# A helical minibinder on the strands of a VTC domain

Our target is a VTC domain-containing protein from Bacteroidota: MARFERKFKINGIERETVVANLRVHPAGFRVLHPDRQVNNIYFDTIDLTTFHQNVAGINQRKKFRMRWYGDDVETMKKSQFEIKIKHNELGTKKVTKCGKLKFSDLSKITDLANEYSETFAPLYPTLMNAYTRSYYTSADGRFRVTIDRNLYYYSLLGQTKFYGYRVEEPGVILEVKYEEADDNLAGFVLQNLPYRHTKSSKYVNGVSLTSMF

Our starting design is a minibinder of 65 residues: SEEEEALEVAKILVENDEELYDFGMDMTAEELHELTEEQKGLDPLMFNIYKVIEKIFLKEKEERQ

Structure prediction before any mutation:
């Protein structure tokens, strides 16, 4: 199911202030469920095709990732492979449940990514990232907000043992998600979020930041 | 009614929020109930919504087992 996603990068404002401003928002935002750490391994072709397409912002663009939740980055009790597909401003994703995995078994994870990718080009791991996500809903349930903090990255380009070079991204990312049918109400919600809109993806930022060395 | 309002919002959230669905299906019945009870006295709207969400996920879990 396709939905609109609006992303804001917030620097120089404490997370607690961002949350406090959200709680007084006229849409009546409140916590939906407890925070989770979100972990991902991203995959791309040897030539970084999806990275370049996402930088260029072409109409149809994809991201490939294995996602799991929790503070234990090594042990994935429930993992899922995701193909994120964006057509202009609307996003969808395809999810395949992959069960128990270990980060140290990256070759097996890569085999699964290639099995489920629906592409002919081989995929290779490019980036690991993690962040803490807080979850909010408007009182009517039509608008969902996430606030991501403590973002960090490890490059996986050309190596499988790059644990020692963690790159942190400062600030927080606020994202608003809503169904296309509710777009007529979105102006009210978005005008009361006084932050700078961004189209940057975590994948693009992570590859860029880890490539600076 | 408050009950009808909570049902409507709970349906919207469960139908449209994949991360909430994944979260709820990852939780045990006991863990879900604890979350519902945490809202008691703090957020009356969310308490009523979580009571419905808890029932939705418990029924879904039983049907898949």
């Amino acid at each position: 199911m396709a939905r609109f996603e609006r992303k804001f990068k917030i620097n120089g404002i404490e997370r607690e202030t961002v949350v406090a401003n959200l709680r007084v928002h006229p849409a009546g935002f409140r916590v939906l469920h407890p925070d989770r750490q979100v972990n991902n391994i991203y995959f791309d072709t040897i030539d970084l095709t999806t990275f370049h397409q996402n930088v260029a912002g072409i109409n149809q663009r994809k991201k490939f990732r294995m996602r799991w939740y929790g503070d234990d980055v090594e042990t994935m009790k429930k993992s899922q492979f995701e193909i994120k597909i964006k057509h202009n401003e609307l996003g969808t994703k395809k999810v395949t449940k992959c069960g128990k995995l270990k980060f140290s078994d990256l070759s097996k994870i890569t085999d699964l990514a290639n099995e489920y990718s629906e592409t002919f080009a081989p995929l290779y791991p490019t980036l690991m990232n993690a962040y803490t996500r807080s979850y909010y809903t408007s009182a009517d349930g039509r608008f969902r907000v996430t606030i991501d903090r403590n973002l960090y990255y490890y490059s996986l380009l050309g190596q499988t043992k790059f644990y020692g070079y963690r790159v942190e991204e400062p600030g927080v990312i606020l994202e608003v998600k809503y169904e296309e049918a509710d777009d007529n109400l979105a102006g009210f919600v978005l005008q009361n979020l006084p932050y700078r809109h961004t189209k940057s993806s975590k994948y693009v930022n992570g590859v860029s930041l880890t490539s600076m060395f | 009614s408050e009950e009808e309002e909570a049902l409507e919002v709970a349906k919207i959230l469960v139908e449209n929020d994949e991360e909430l669905y994944d979260f709820g299906m990852d939780m045990t019945a006991e863990e879900l109930h604890e979350l519902t009870e945490e809202q008691k006295g703090l957020d009356p709207l969310m308490f009523n919504i979580y009571k419905v969400i808890e029932k939705i996920f418990l029924k879904e879990k039983e049907e898949r087992q």

The site spans several strands and their adjoining loops. The target's stretch from R30 to P34 offers nonpolar surface to binder L13, L20, F23, L35 and M46, while its A139 to R142 loop lies against the binder's first helix. Much of the rest is basic: target R144 pairs with binder D17, and target R133 with binder E19. Every structure we discuss is predicted, and every outcome is calculated from those structures rather than measured.

## The first two helices and their surroundings

We begin with D17F/F23H, which is predicted to destabilize the complex severely. In the starting design, binder D17 forms its salt bridge while F23 rests against target H33, P34 and R36. The variant has no reliable placement, so we cannot separate the lost charge from the more polar ring.

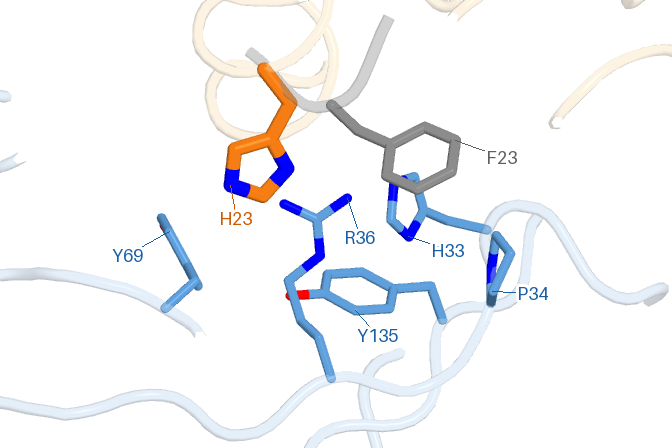
F23H beside target H33, P34 and R36, with the old side chain in gray, the new one in orange and target residues in blue. Each close-up shows one of several predicted models, with close polar atoms joined by dashes; the discussion ignores those that don't recur across predictions.

Round two tries V9A/L42I, and predicted affinity is much lower. Alanine still touches target D140, as valine does, and neither side chain at binder position 42 makes a lasting contact. Binder Y50 stops packing against target L32, but other contacts appear, so the size of the drop is hard to explain.

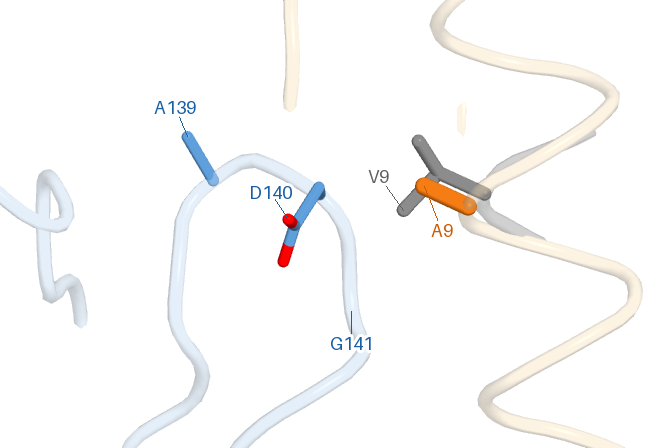
V9A next to target A139, D140 and G141.

With I12L/L13A, the design is far less likely to bind, by the model. Both original side chains lie against target G141, and binder L13 also reaches target L32. The variant cannot be positioned with confidence. Alanine may leave a hollow, although the neighboring substitution could contribute too.

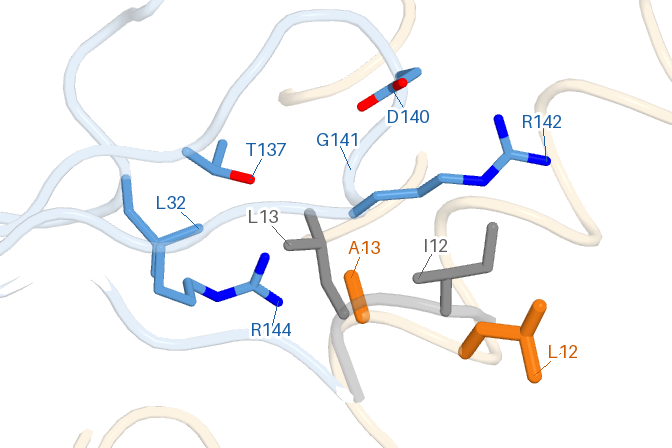
I12L/L13A near target L32, G141 and R144.

Next comes D17M/E18Y, which the calculation strongly disfavors. It removes the binder's salt bridge to target R144 and the glutamate beside target K93, and no dependable pose emerges. Stripping acidic groups from a surface that faces basic residues is a plausible cause.

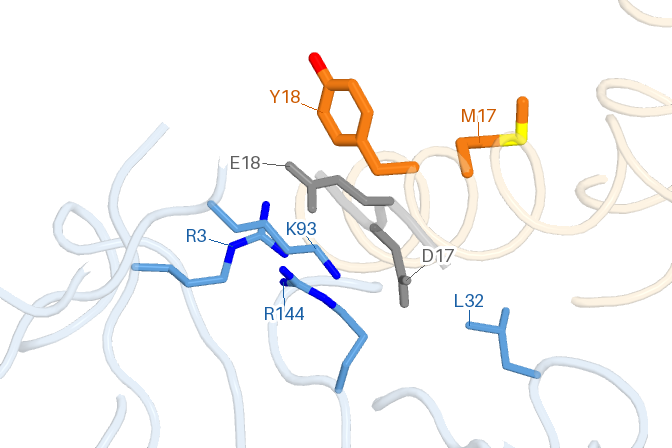
D17M/E18Y laid onto the earlier design's pose, with target R3, K93 and R144.

Round five makes a single substitution, L35W, and is predicted to bind much more weakly. Leucine touches target P34, and tryptophan reaches H33 as well. Yet binder I12 leaves target G141, and binder N16 loses its contacts with target R144 and E179. The bulky ring may shift the binder at the first helix's expense.

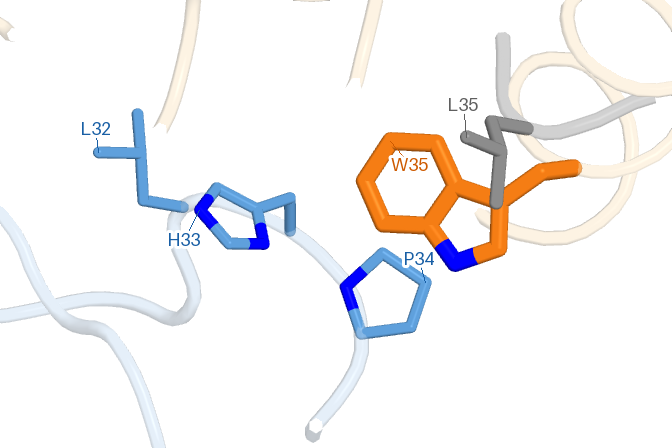
L35W against target L32, H33 and P34.

N16R leaves predicted affinity about the same, so we keep the starting design. The backbone hydrogen bonds to target R3 and R144 survive, as does packing against E179. Arginine adds a salt bridge to target D182 but approaches the positive R142, and these effects may cancel.

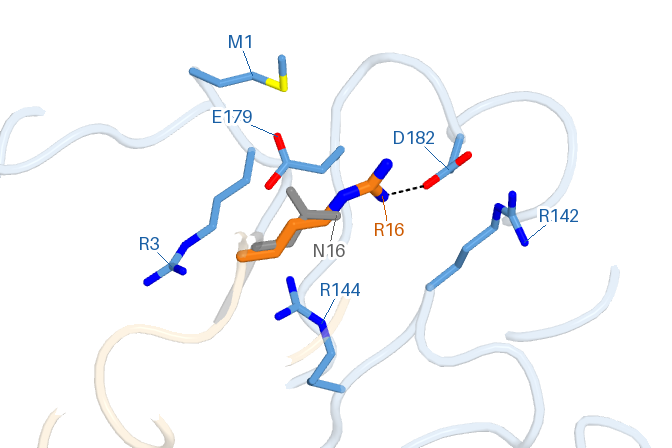
N16R among target R3, R142, R144, E179 and D182.

For N16A/E19Y, predicted affinity falls sharply. Alanine keeps the backbone hydrogen bonds but loses target E179. Tyrosine gives up salt bridges to target R133 and K177 and a hydrogen bond to Y135, settling against H33, R36 and Y69 instead. The lost charge pairing is a likely cost, though this round does not isolate it.

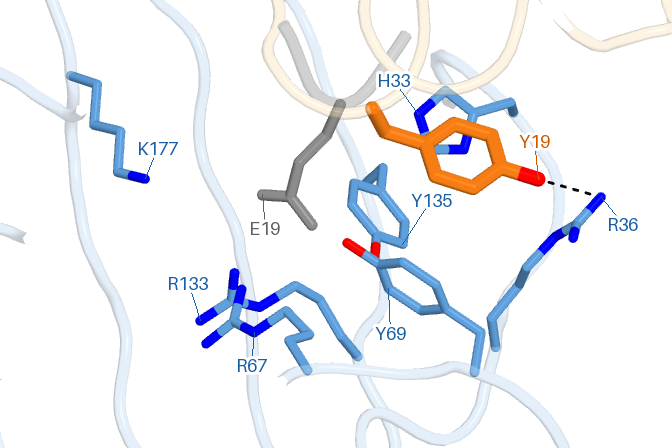
E19Y with target R36, Y69, R133, Y135 and K177.

Round eight combines N16Y/E19V/M25D/D43Y and is heavily disfavored by the calculation. It removes the acids that pair with target R133, K177 and R30, puts a ring at binder position 16, and replaces a methionine that only grazes target K78. Without a trustworthy pose, we cannot apportion the damage.

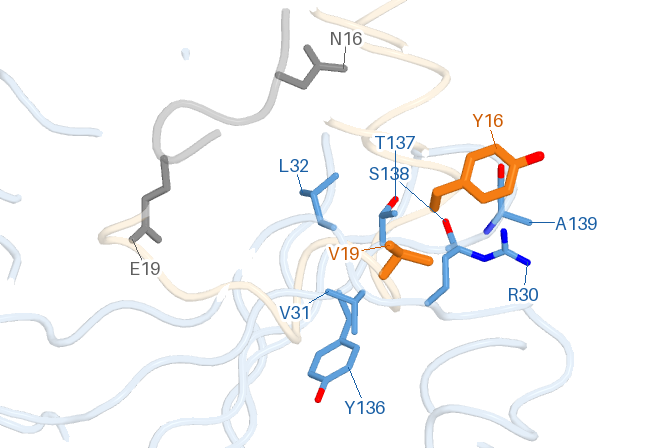
E19V and N16Y laid onto the earlier design's pose, with target R30 to L32 and Y136 to A139.

L20A, on its own, makes binding far less likely in the model. The binder's leucine sits against target L32 and H33, and with alanine there is no convincing docked arrangement. This suggests that its nonpolar bulk helps seat the second helix.

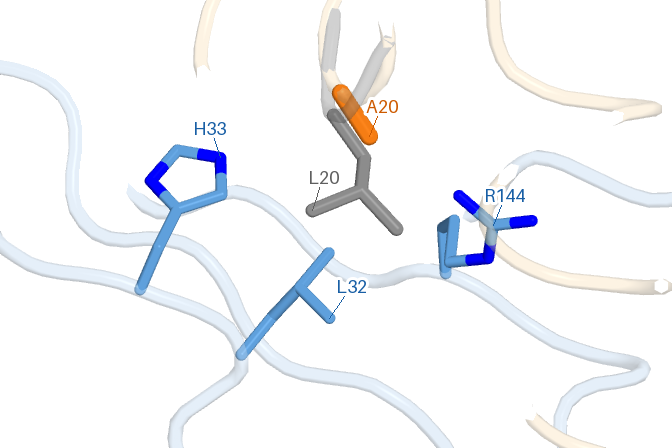
L20A facing target L32, H33 and R144.

## The third and fourth helices

Round ten, N48P/I53M, is predicted to stabilize the complex and becomes the best design so far. Neither position holds a contact with the target, before or after. Binder L13 gains target T137, while binder L45 and Y50 lose packing against target A139 and L32, respectively. These contacts do not explain the gain; an adjustment of the fourth helix is one possibility.

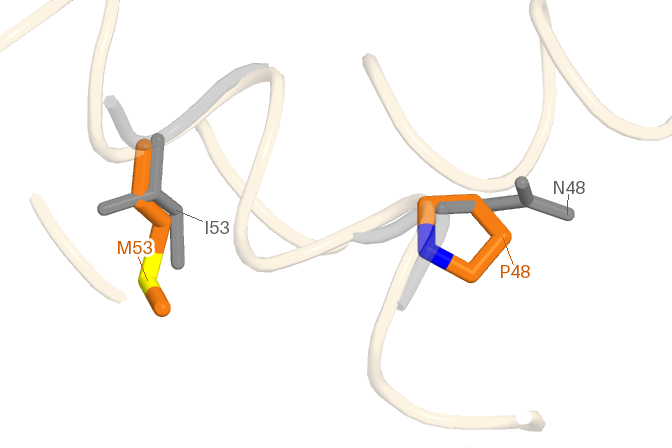
N48P/I53M, with no target residue near enough to be drawn.

On that background, Q39M is predicted to bind more tightly, and we carry it forward. Glutamine has no consistent partner, whereas methionine lies against target V31 and H33. A flexible nonpolar side chain seems to suit this patch. Other contacts rearrange as well, with target R36 exchanging its salt bridge to binder D26 for one to binder E19.

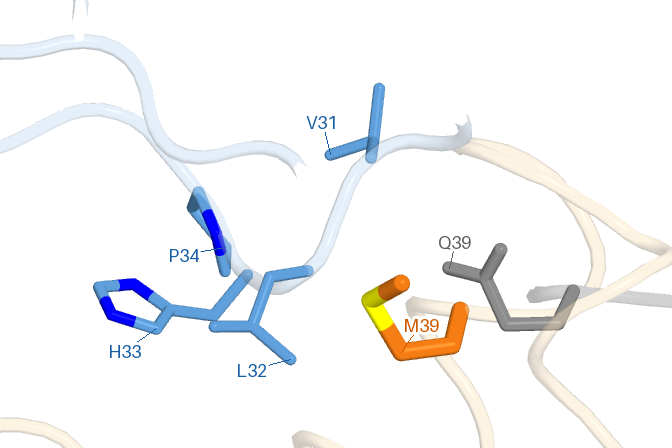
Q39M alongside target V31 to P34.

## The face toward the target's arginines

Round twelve introduces L13D/F23W, and predicted affinity is far lower than for the best design so far. Binder L13 nestles among target L32, T137 and G141, and binder F23 meets target H33 and R36. The variant finds no reliable pose. Burying a carboxylate could be costly, and so could accommodating the larger ring.

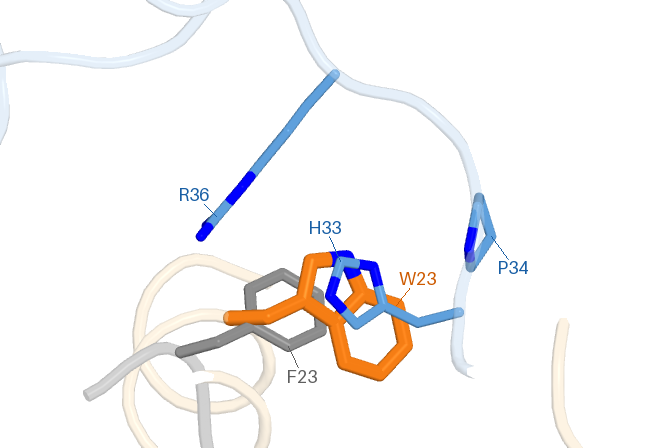
F23W near target H33, P34 and R36.

E19Y/E38D is predicted to destabilize the complex greatly. Tyrosine hydrogen-bonds to target R36 and still touches Y135, but the salt bridges to R36 and R133 disappear. Binder position 38 loses only a glancing contact with target P34. As in round seven, suspicion falls on the missing charge at binder position 19.

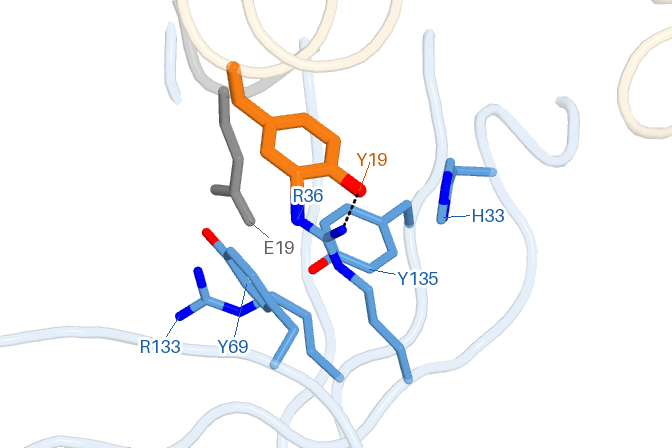
E19Y amid target R36, Y69, R133 and Y135.

Now take V9T/E15K/N16H/F47Y. Predicted affinity is higher, and all four substitutions enter the best design so far. Histidine keeps asparagine's contacts and adds a hydrogen bond to target E179. Binder position 15 goes from brushing target R3 to making a backbone hydrogen bond with it. Threonine touches target D140 as valine does, and binder position 47 still has no steady partner. The new hydrogen bonds may help, but no single substitution can claim the gain.

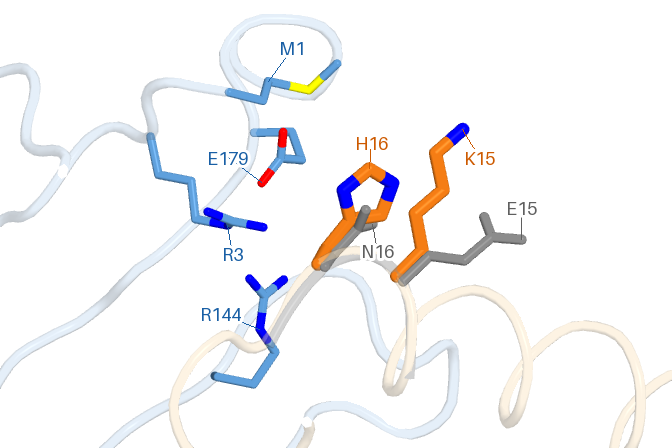
N16H and E15K with target M1, R3, R144 and E179.

The calculation strongly disfavors the next pair, H16K/E19D. Lysine loses histidine's hydrogen bonds and pairs with target D182, close to the positive R142. Aspartate leaves glutamate's partners, target R36, R133, Y69 and Y135, for R3 and K93. Reach may therefore matter as well as charge at binder position 19, though the lysine clouds that reading.

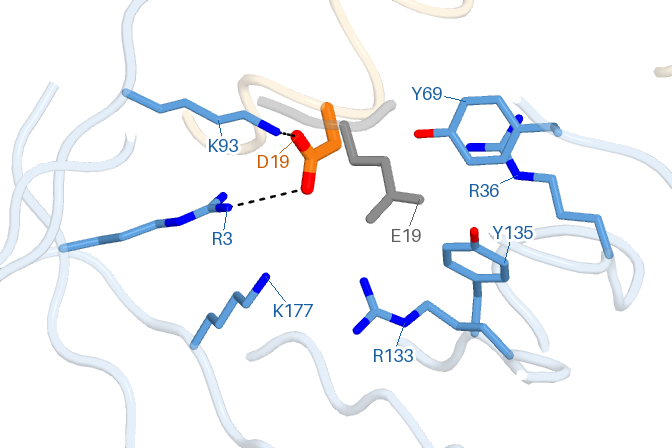
E19D with target R3, R36, K93, R133 and Y135.

## Around the target's R30 to P34 stretch

With F23I/M39F, predicted binding is essentially unchanged, and the pair is not kept. Isoleucine preserves the packing against target H33 and R36. At binder position 39, phenylalanine retains target V31 and P34 and trades H33 for L32. Both positions appear to accept another hydrophobic shape, at least in combination.

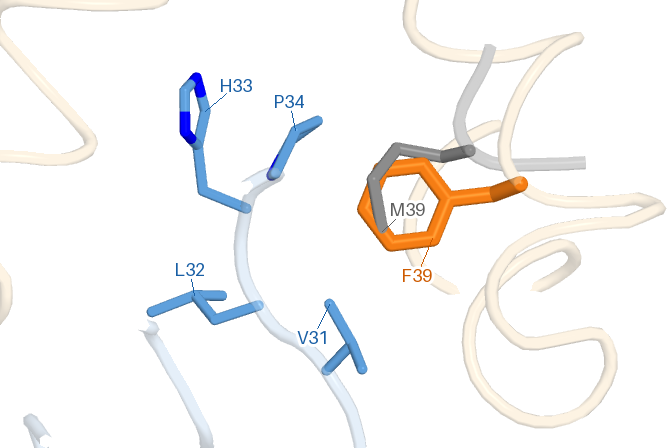
M39F beside target V31, L32, H33 and P34.

D43W is predicted to bind far more weakly. In the best design so far, this loop aspartate tucks against target R30 and V31 and hydrogen-bonds to the V31 backbone. With tryptophan, the binder's placement becomes uncertain. A large ring probably cannot reproduce that compact polar fit.

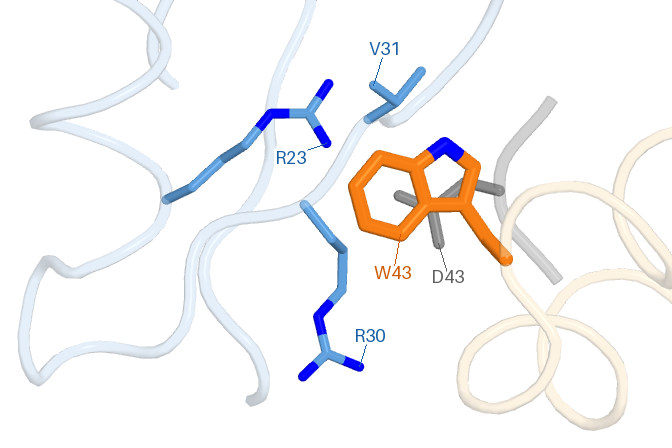
D43W near target R23, R30 and V31.

Round eighteen tries L20N, and predicted affinity is lower. By now the leucine only skims target L32, and asparagine just brushes target K93. Nearby, however, binder H16 loses its backbone hydrogen bonds to target R3 and R144, and binder D17 loses its salt bridge. Together with L20A, this suggests that leucine helps hold its neighbors in position.

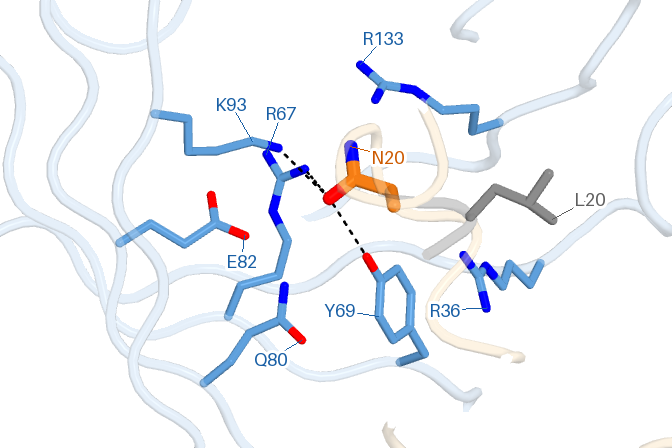
L20N with the old binder laid onto the new pose, showing target R36, Y69, K93 and R133.

## The whole interface

The best design overall comes from round fourteen. It carries V9T/E15K/N16H/Q39M/F47Y/N48P/I53M, has a confidently modelled interface, and is predicted to bind far more tightly than the starting design.

Here is its sequence: SEEEEALETAKILVKHDEELYDFGMDMTAEELHELTEEMKGLDPLMYPIYKVMEKIFLKEKEERQ

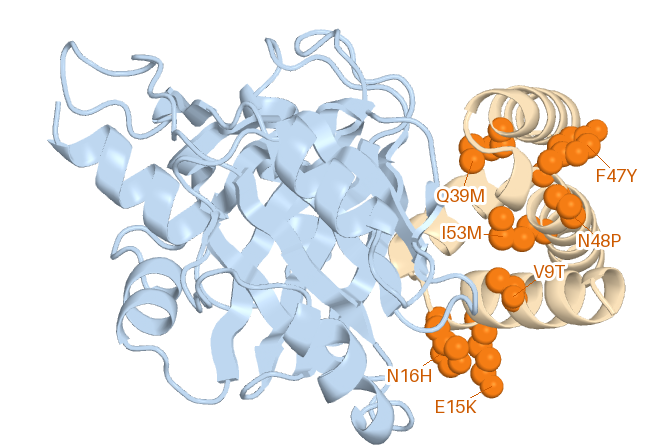
The final complex, with the target in pale blue, the binder in pale orange and side chains that differ from the start as orange spheres.

So what does this target want? The predictions favor acids facing its arginines: binder D17 for target R144, and binder E19 for target R36 and R133. Every variant replacing either fares much worse, even with aspartate at 19, although each also carries other substitutions.

They also favor nonpolar side chains along target V31 to P34. On the binder, that means leucine at 13, 20 and 35, phenylalanine at 23, and methionine at 39, the one gain traced to a single substitution. Isoleucine at 23 with phenylalanine at 39 is a comparable alternative. Binder position 43 suits a small hydrogen-bonding residue such as aspartate. Position 16 accommodates asparagine, arginine or histidine, all of which keep the backbone bonds to target R3 and R144.

The predictions argue against tryptophan at binder positions 35 and 43, a small or polar residue at 20, and trading the acids at 17 and 19 for uncharged bulk.